The target was the HMA domain-containing protein from Candidatus Uhrbacteria.

Target sequence: MLLNLLQQKKVRSHIPVQWVCIAAQFLSNNHMHDLIFNIKNLTCDACVKVSMITLRKLPGVTDVSVDISTGAARLTSEKLIHPNDVTEALKNKGYDVAF

Starting antibody Fv, numbered sequentially along each chain (H: heavy, L: light; target residues have no prefix): VH: EVKLEESGAELVRPGASVTLSCAASGYTSTSFSTHWVKQPPVGGLEWIGTLNPAKGATAYNQNFKGRATLTADKSSSTAYMELRSLTSEDSAVYYCTRIDLRIVSLKKDDDFEYWGQGTSVTVSS VL: DIQMTQSPSSLSASLGGKVTITCQSSQDIEDILGWYQHKPGKGPRLLIHYASRLQPDIPSRFSGSGSGRDYSFSISNLEPEDTATYYCLQTYSKQQTFGAGTKLELK

Folding the sequences together gives this model.
């Protein structure tokens, strides 16, 4: 989606790199935003499930994905989510986060 | 196609130990967790424990704590459960189950759960 | 440990009918609950996860609902193959807990 919209706007003959970056931010704001982080202390299946459900409850979150073996996580949302909101939500469940 | 092959039936004496195996084939990922479940002759399913091989982490049902040990051999995709100090109450069918943990997502049904056919253990005096 | 109270312990129902099985947890488990079918001589089969999400290849006549501490599982348009024992399982905590099971027989 993001690249398709940028390609359509290239019909205007010239787009500076700054406008491509702005368009990427604009498309992210209009579609979905990803927040990438690592969840520490994932030692069991329950830990992953609780973490995912907890993050899914944050306002605007549409998906959460986690690689249990590495702790790598991706939070997809309709709005930008502040990293502190992720950190607080998971800390309340006993999990530390690294950005 | 993922398949779990559990070890064959066991006939053992009270006080002995048994080690059951659960070999996976058809996996494209090395990231999974293994669970063991007991089906006694009378009564319902009882969870025994979980092993996450990537972290080496285990969790055990209190009814089996100190008597059950879960291990795995990643090179052969085989999980093991040792059950010690057997009594007649340990006579049951034991199932292994595995969950593929590559990337888990709430938006997609990416959690794949596979079950073995069970191993019968009979403890007789 | 989280206790799971499953009701009823057994059911007898007619082909084409509908049954509902319930599980109540001793605390909020945030929808982290699965429904399983178990037939003699076979391994258990996961039908529904996260309380309401149907597994691939499971017919839509199986459904799950609920939240918090109260969860329901239903089978509509009952078929002879549905004769089995059904279990809920909470995996919200490290100490996983099955419900006691519900034996379903078709007349």
């Amino acid at each position: 989606m993001l690249l398709n919209l940028l390609q359509q706007k290239k019909v205007r003959s010239h787009i500076p790199v700054q406008w491509v970056c702005i368009a990427a931010q604009f498309l992210s704001n209009n579609h979905m935003h990803d927040l990438i982080f690592n969840i520490k202390n994932l030692t069991c299946d329950a830990c992953v499930k609780v973490s995912m459900i907890t993050l899914r409850k944050l306002p605007g979150v549409t998906d959460v994905s986690v690689d249990i073996s590495t702790g790598a996580a991706r939070l997809t949302s309709e709005k930008l989510i502040h990293p502190n909101d992720v950190t607080e939500a998971l800390k309340n469940k006993g999990y530390d986060v690294a950005f | 196609e993922v398949k779990l092959e559990e070890s064959g039936a066991e006939l053992v004496r009270p006080g002995a130990s048994v080690t059951l195996s659960c070999a996976a084939s058809g996996y494209t990922s090395t990231s999974f967790s293994t669970h063991w479940v007991k089906q006694p002759p009378v009564g319902g399913l009882e969870w025994i424990g979980t092993l996450n091989p990537a972290k080496g982490a285990t969790a055990y049902n209190q009814n089996f704590k100190g008597r059950a040990t879960l291990t795995a051999d990643k090179s052969s995709s085989t999980a093991y459960m040792e059950l010690r100090s057997l009594t007649s109450e340990d006579s049951a069918v034991y199932y292994c189950t595995r969950i593929d943990l590559r990337i888990v997502s709430l938006k997609k049904d990416d959690d794949f759960e596979y079950w073995g056919q069970g191993t019968s253990v009979t403890v007789s005096s | 440990d989280i206790q799971m109270t499953q009701s009823p312990s057994s059911l007898s129902a007619s082909l084409g009918g509908k049954v509902t099985i319930t599980c109540q947890s001793s605390q909020d488990i945030e929808d982290i609950l699965g429904w399983y079918q178990h037939k003699p001589g076979k391994g258990p089969r996961l039908l529904i996860h996260y309380a309401s999400r149907l597994q691939p290849d499971i017919p839509s006549r199986f459904s799950g609902s609920g939240s918090g501490r109260d969860y329901s599982f239903s089978i509509s348009n009952l078929e002879p193959e549905d004769t089995a024992t059904y279990y809920c399982l909470q995996t919200y905590s490290k100490q996983q807990t099955f419900g006691a099971g519900t034996k379903l027989e078709l007349k």

Every structure here, and every gain, loss or tie in binding, was computed rather than measured.

The first design put H:L101K into the starting Fv, replacing a CDR-H3 leucine that rested against I68. The mutation was predicted to be harmless, and the start remained the reference. The lysine only grazed I68, but neighboring H:R102 gained a salt bridge to D67 and a backbone hydrogen bond with I68, which may have compensated.

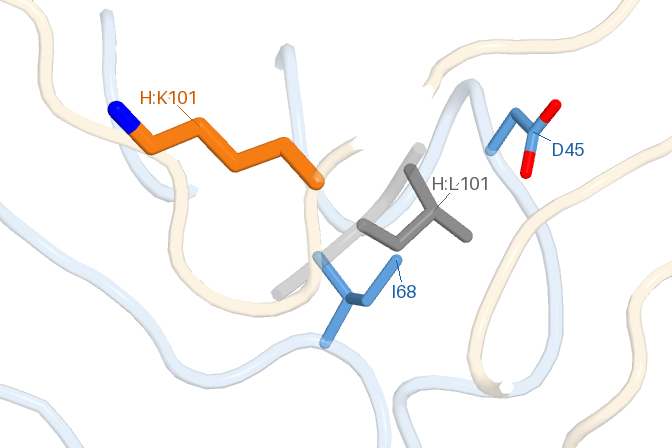
H:L101K near D45 and I68, with the old side chain gray, the new one orange and target residues blue. Each close-up shows one of several predicted models, with close polar atoms joined by dashes; the description keeps to bonds found in a majority of the models.

H:N52L replaced a CDR-H2 asparagine that made only glancing contact with T43, D45 and I68. Predicted binding was stronger, and this became the reference. The leucine settled against C44, so a nonpolar side chain may have made better use of the space beside this target loop.

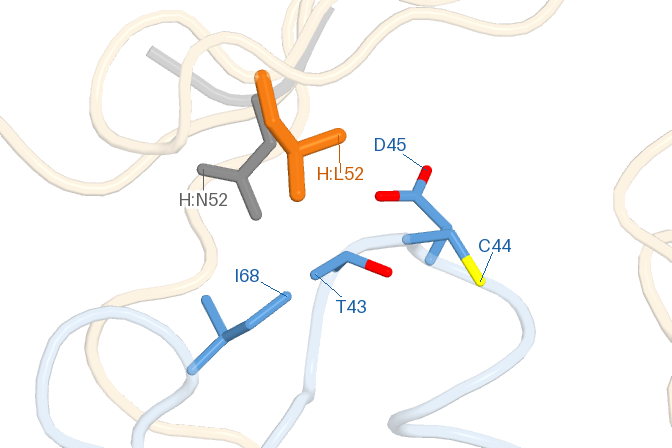
H:N52L with T43, C44, D45 and I68.

In CDR-H3, H:S105W removed a serine that hydrogen-bonded to D63. The design came out level in the prediction and was not kept. The tryptophan lay against the helical residues M52 and R56, apparently trading a polar bond for packing of similar value.

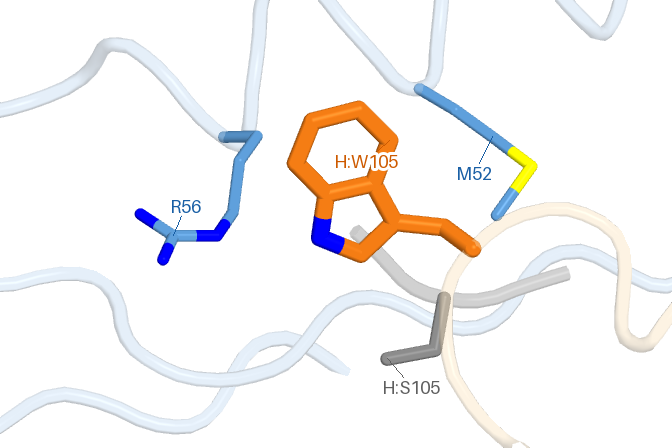
H:S105W with M52 and R56, the old binder overlaid on the new pose.

L:Y92L changed the CDR-L3 tyrosine that covered V50. This was a much poorer predicted binder and was dropped. Leucine only skimmed A46 and V50, suggesting that hydrophobicity was not enough without the reach and broad face of the ring.

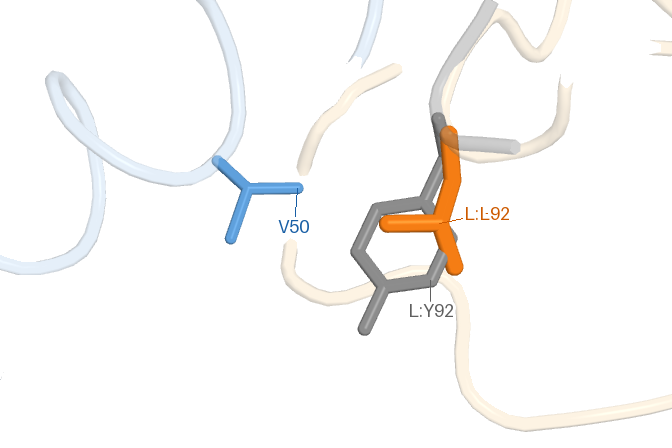
L:Y92L beside V50.

The next design combined H:S33R and L:Y50A. The CDR-H1 serine had hydrogen-bonded to D45, while the CDR-L2 tyrosine had leaned on I53. Together they were predicted to impair binding, so neither was kept. The arginine formed a salt bridge with D45 and reached I68, while the alanine had no stable contact. H:L101 lost its packing with I68 as H:R102 engaged D67 and I68. Uncovering I53 or crowding the D45 site could each have outweighed the new salt bridges.

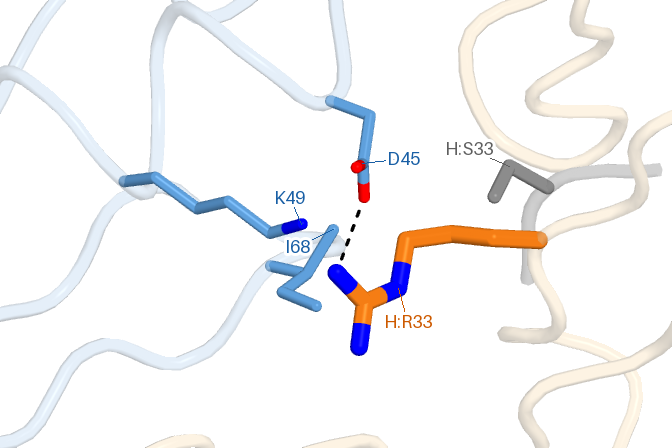
H:S33R with D45, K49 and I68.

L:I32F and L:Y50F were tried together, at a CDR-L1 isoleucine nestled among K49, V50 and I53 and at the tyrosine next to I53. The pair was predicted to be harmless, leaving the reference unchanged. L:F32 kept the same partners, and L:F50 touched both I53 and K57. The heavy chain picked up packing with L42, D45 and I68, but L:T91 lost its hydrogen bond to K49 and H:K107 its packing with D63. This helical face seemed to accept either aliphatic or aromatic cover from L:32.

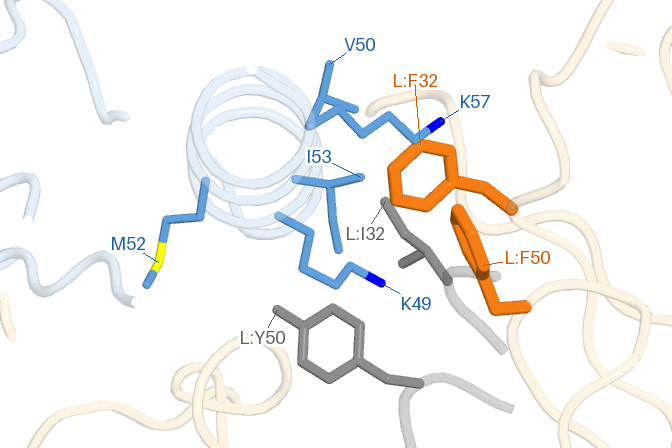
L:I32F and L:Y50F with K49, V50, M52, I53 and K57.

H:L101F put an aromatic ring in place of the leucine beside I68. Predicted binding was essentially unchanged, and the leucine stayed. The phenylalanine contacted D45, V48 and K49 instead, while H:K107 no longer lay against D63. As with lysine, new contacts appeared to balance those given up.

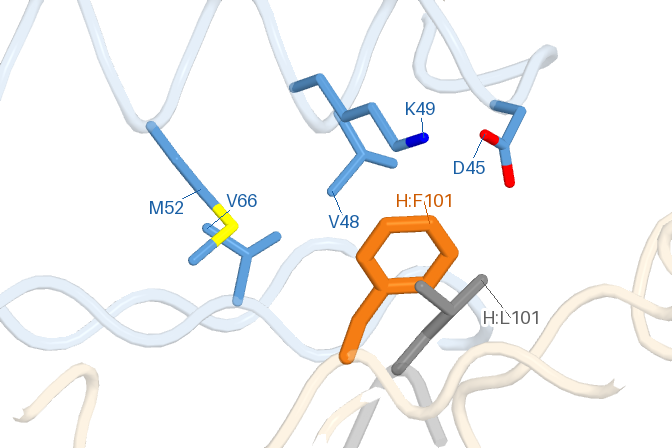
H:L101F with D45, V48, K49, M52 and V66, the old binder overlaid on the new pose.

Another design paired H:K55Y with H:V104A. The CDR-H2 lysine had lightly brushed L42, I68 and S69, and the CDR-H3 valine had sat against M52. It came out far behind in the prediction and was discarded. The complex could not be placed reliably, so there were no new contacts to interpret. Losing the valine's hold on M52 was a plausible cause, but the tyrosine could also have been responsible.

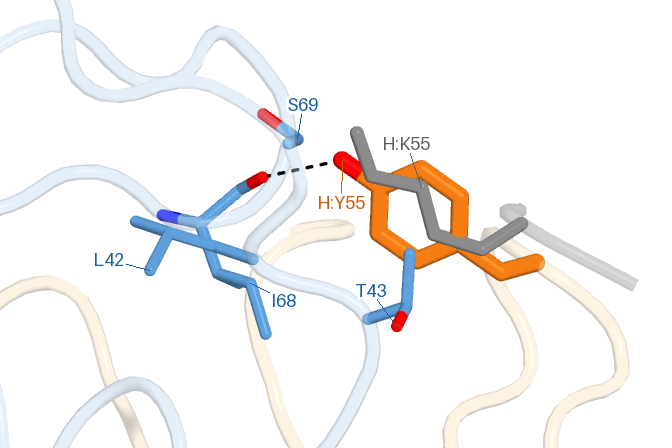
H:K55Y with L42, T43, I68 and S69.

H:I103N and H:D111E both altered CDR-H3, where the isoleucine had scarcely met V66 and the aspartate had no consistent partner. The combination was predicted to be helpful and became the reference. H:N103 made a backbone hydrogen bond with V66, and H:E111 formed a salt bridge with K49, probably because glutamate reaches one methylene farther. H:K55 also bonded to the L42 backbone and the H:L106 backbone to D63, although H:L52 left C44. Better strand pairing and the new charge pair could both have contributed.

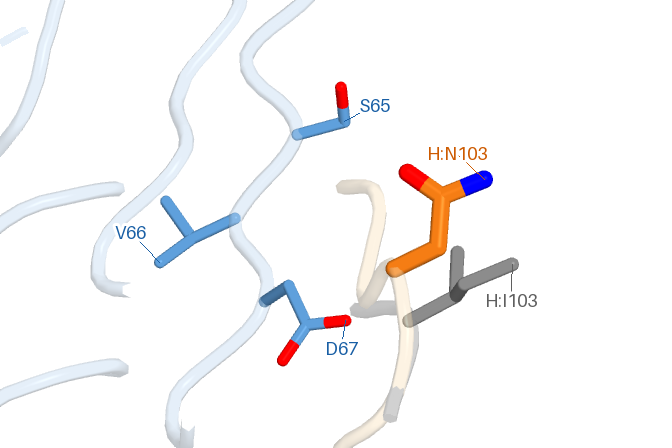
H:I103N beside S65, V66 and D67.

H:E111R then reversed the charge of the glutamate paired with K49. Predicted binding was much weaker, so the glutamate was retained. The arginine found a salt bridge with D45 instead. That was evidently a poor exchange, perhaps because K49 lost its partner and gained a positive neighbor.

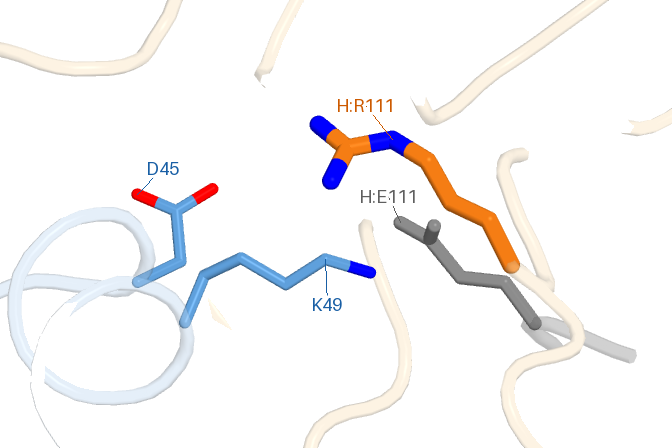
H:E111R with D45 and K49.

H:S105Y revisited the serine that bonded to D63 and now also touched S65. The design came out behind in the prediction and was set aside. The tyrosine lay on K49 and I53, away from the strand. H:S33, H:L52 and H:K55 gained some packing, but hydrogen bonds from H:S31 to S69, H:H35 to D45 and H:K55 to L42 disappeared. Since tryptophan had been tolerated in an earlier reference, this wider rearrangement seemed a likelier cause than bulk alone.

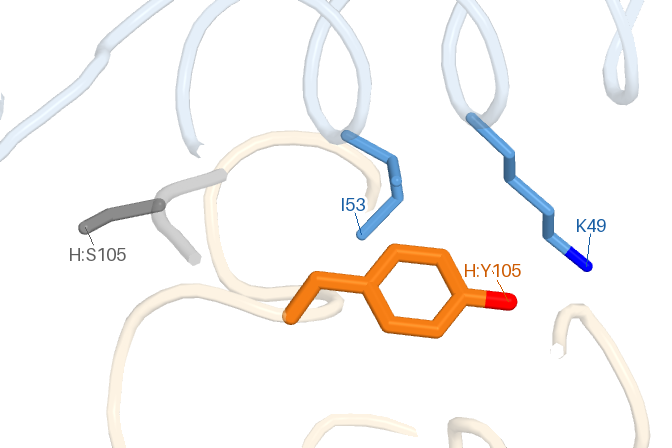
H:S105Y with K49 and I53, the old binder overlaid on the new pose.

H:N103R was combined with L:Q96Y. The asparagine had paired with the V66 backbone, and the CDR-L3 glutamine had been at the fringe of D45. The two were predicted to be very harmful and were not carried forward. The arginine kept only slight contact with V66, and the tyrosine merely brushed D45, A46 and K49. The links from H:S31 to S69, H:L52 to T43 and H:K55 to L42 were also lost. Either larger side chain might have disturbed the fit.

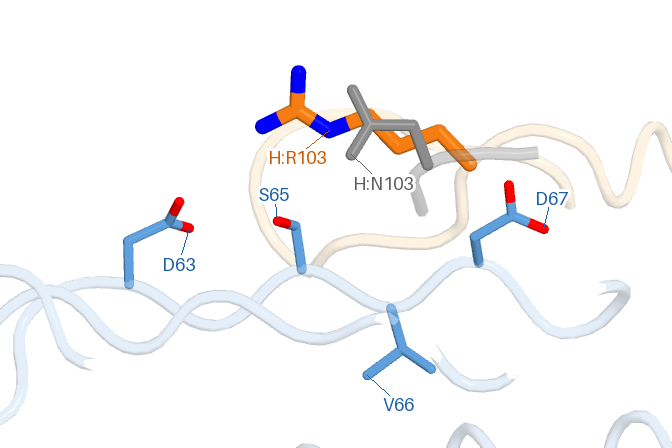
H:N103R with D63, S65, V66 and D67.

H:H35Y exchanged a histidine that hydrogen-bonded to D45. The result was a poorer predicted binder, and the histidine stayed. Tyrosine found no lasting contact, and H:K55 lost its bond to the L42 backbone. Although tyrosine can donate a hydrogen bond, its longer side chain probably put the donor in the wrong place for D45.

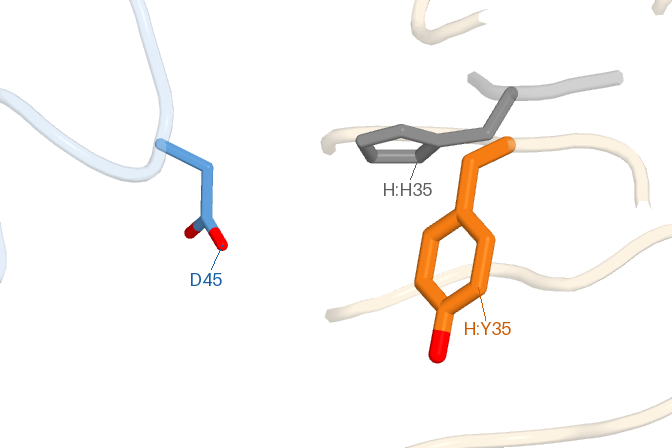
H:H35Y near D45.

H:I99L and H:L101P came together in CDR-H3. The isoleucine had only marginal contact with D45, whereas the leucine both packed with I68 and hydrogen-bonded to its backbone. The pair was predicted to impair binding severely and was dropped. H:L99 had no stable partner, and the proline still touched I68 but lacked the backbone bond. Despite added packing at C44, D45 and K49, H:S31 lost its bond to D67, and H:K55 let go of L42 and S69. Proline has no amide hydrogen and restricts the backbone, which could explain why this design differed from the lysine and phenylalanine versions, though H:I99L may have shared the blame.

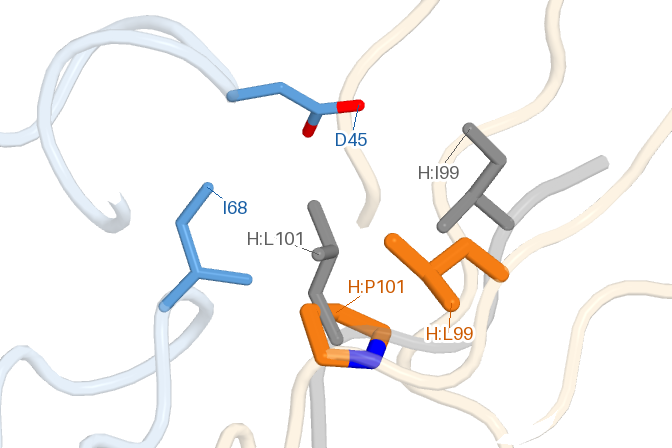
H:L101P and H:I99L with D45 and I68.

The following design carried H:S33T and H:R102S, changing the serine bonded to D45 and an arginine only loosely touching V66 and D67. It came out ahead in the prediction and became the reference. Threonine preserved the hydrogen bond and added packing against D45. H:S102 remained peripheral, but the adjacent H:N103 backbone gained a hydrogen bond to D67. The extra methyl may have tightened the D45 site, or the smaller serine may have let the loop settle against the strand.

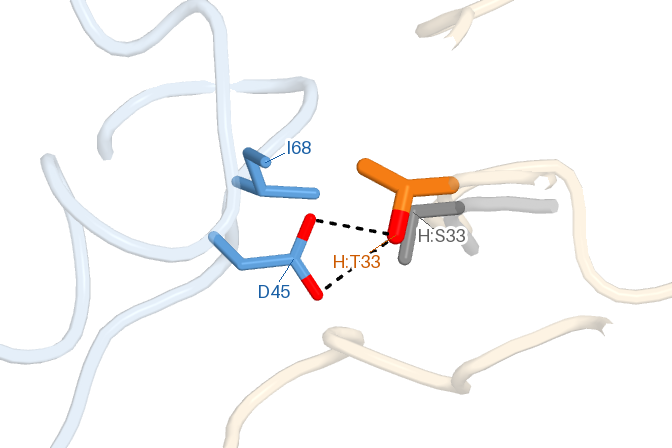
H:S33T with D45 and I68.

L:I32Q made a polar residue of the isoleucine lying among K49, V50 and I53. Predicted binding was far weaker, and the isoleucine was kept. Glutamine still reached K49 and I53 but not V50. L:E30 gained contact with I53 while losing its salt bridge to K93, and the hydrogen bonds from L:T91 to K49 and H:N103 to D67 vanished. Together with the tolerated phenylalanine, this suggested a need for nonpolar cover over V50.

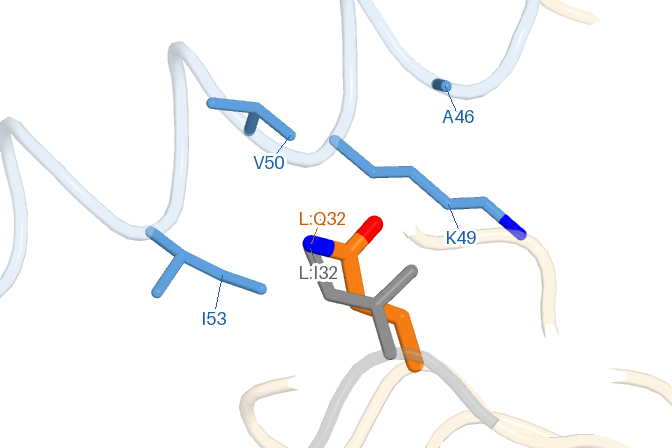
L:I32Q with A46, K49, V50 and I53.

H:L52N restored the original asparagine, alongside H:A57K. The leucine had by now rested on T43 and I68, and the alanine on T43. The pair was predicted to be harmless, and the reference stood. Both new residues touched T43, and the asparagine hydrogen-bonded to its backbone, while L:K94 lost its own bond to T43. Leucine's earlier advantage may therefore have depended on its surroundings, or the lysine may have offset its removal.

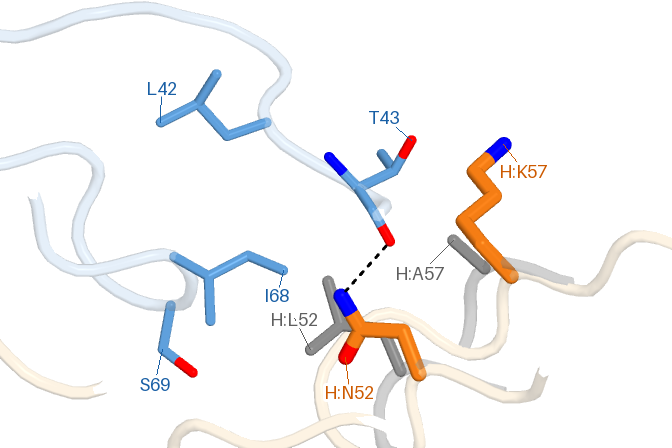
H:L52N and H:A57K with L42, T43, I68 and S69.

The best design overall carried H:S33T, H:N52L, H:R102S, H:I103N and H:D111E, with the light chain unchanged. It was a far better predicted binder than the start, and its interface was modelled with confidence.

Final sequence: VH: EVKLEESGAELVRPGASVTLSCAASGYTSTSFTTHWVKQPPVGGLEWIGTLLPAKGATAYNQNFKGRATLTADKSSSTAYMELRSLTSEDSAVYYCTRIDLSNVSLKKDDEFEYWGQGTSVTVSS VL: DIQMTQSPSSLSASLGGKVTITCQSSQDIEDILGWYQHKPGKGPRLLIHYASRLQPDIPSRFSGSGSGRDYSFSISNLEPEDTATYYCLQTYSKQQTFGAGTKLELK

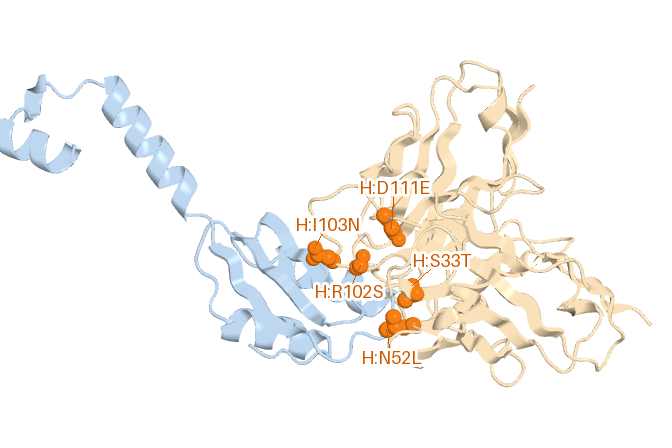
The whole final complex, with the target pale blue, the binder pale orange and side chains that differ from the start as orange spheres.

For this target, the predictions favored a CDR-H3 running along the exposed strand edge and the loop after it, with the backbones of H:L101, H:N103, H:V104 and H:L106 pairing with I68, V66 and V64. H:S105 added a hydrogen bond to D63, while H:V104 and H:L106 supplied nonpolar contact with M52. On the helix, they favored hydrophobic cover for V50 and I53, from isoleucine or phenylalanine at L:32 and aromatic rings at L:50 and L:92.

Among the charged residues, D45 was best served by compact hydrogen-bond donors, H:T33 and H:H35. K49 suited a glutamate at H:111, and L:E30 paired with K57 and K93. CDR-H2 position H:52 was more permissive, accepting leucine or, alongside H:A57K, asparagine.

The predictions argued against a positive charge at H:111, a polar residue at L:32, swapping the L:92 ring for leucine, and tyrosine at H:35 or H:105. Proline at H:101, arginine at H:33 or H:103, and alanine at H:104 or L:50 also looked risky, though each was seen only with a second mutation. Neither design that placed a new arginine against D45 improved predicted binding, so an added salt bridge had to be weighed against the contacts it displaced.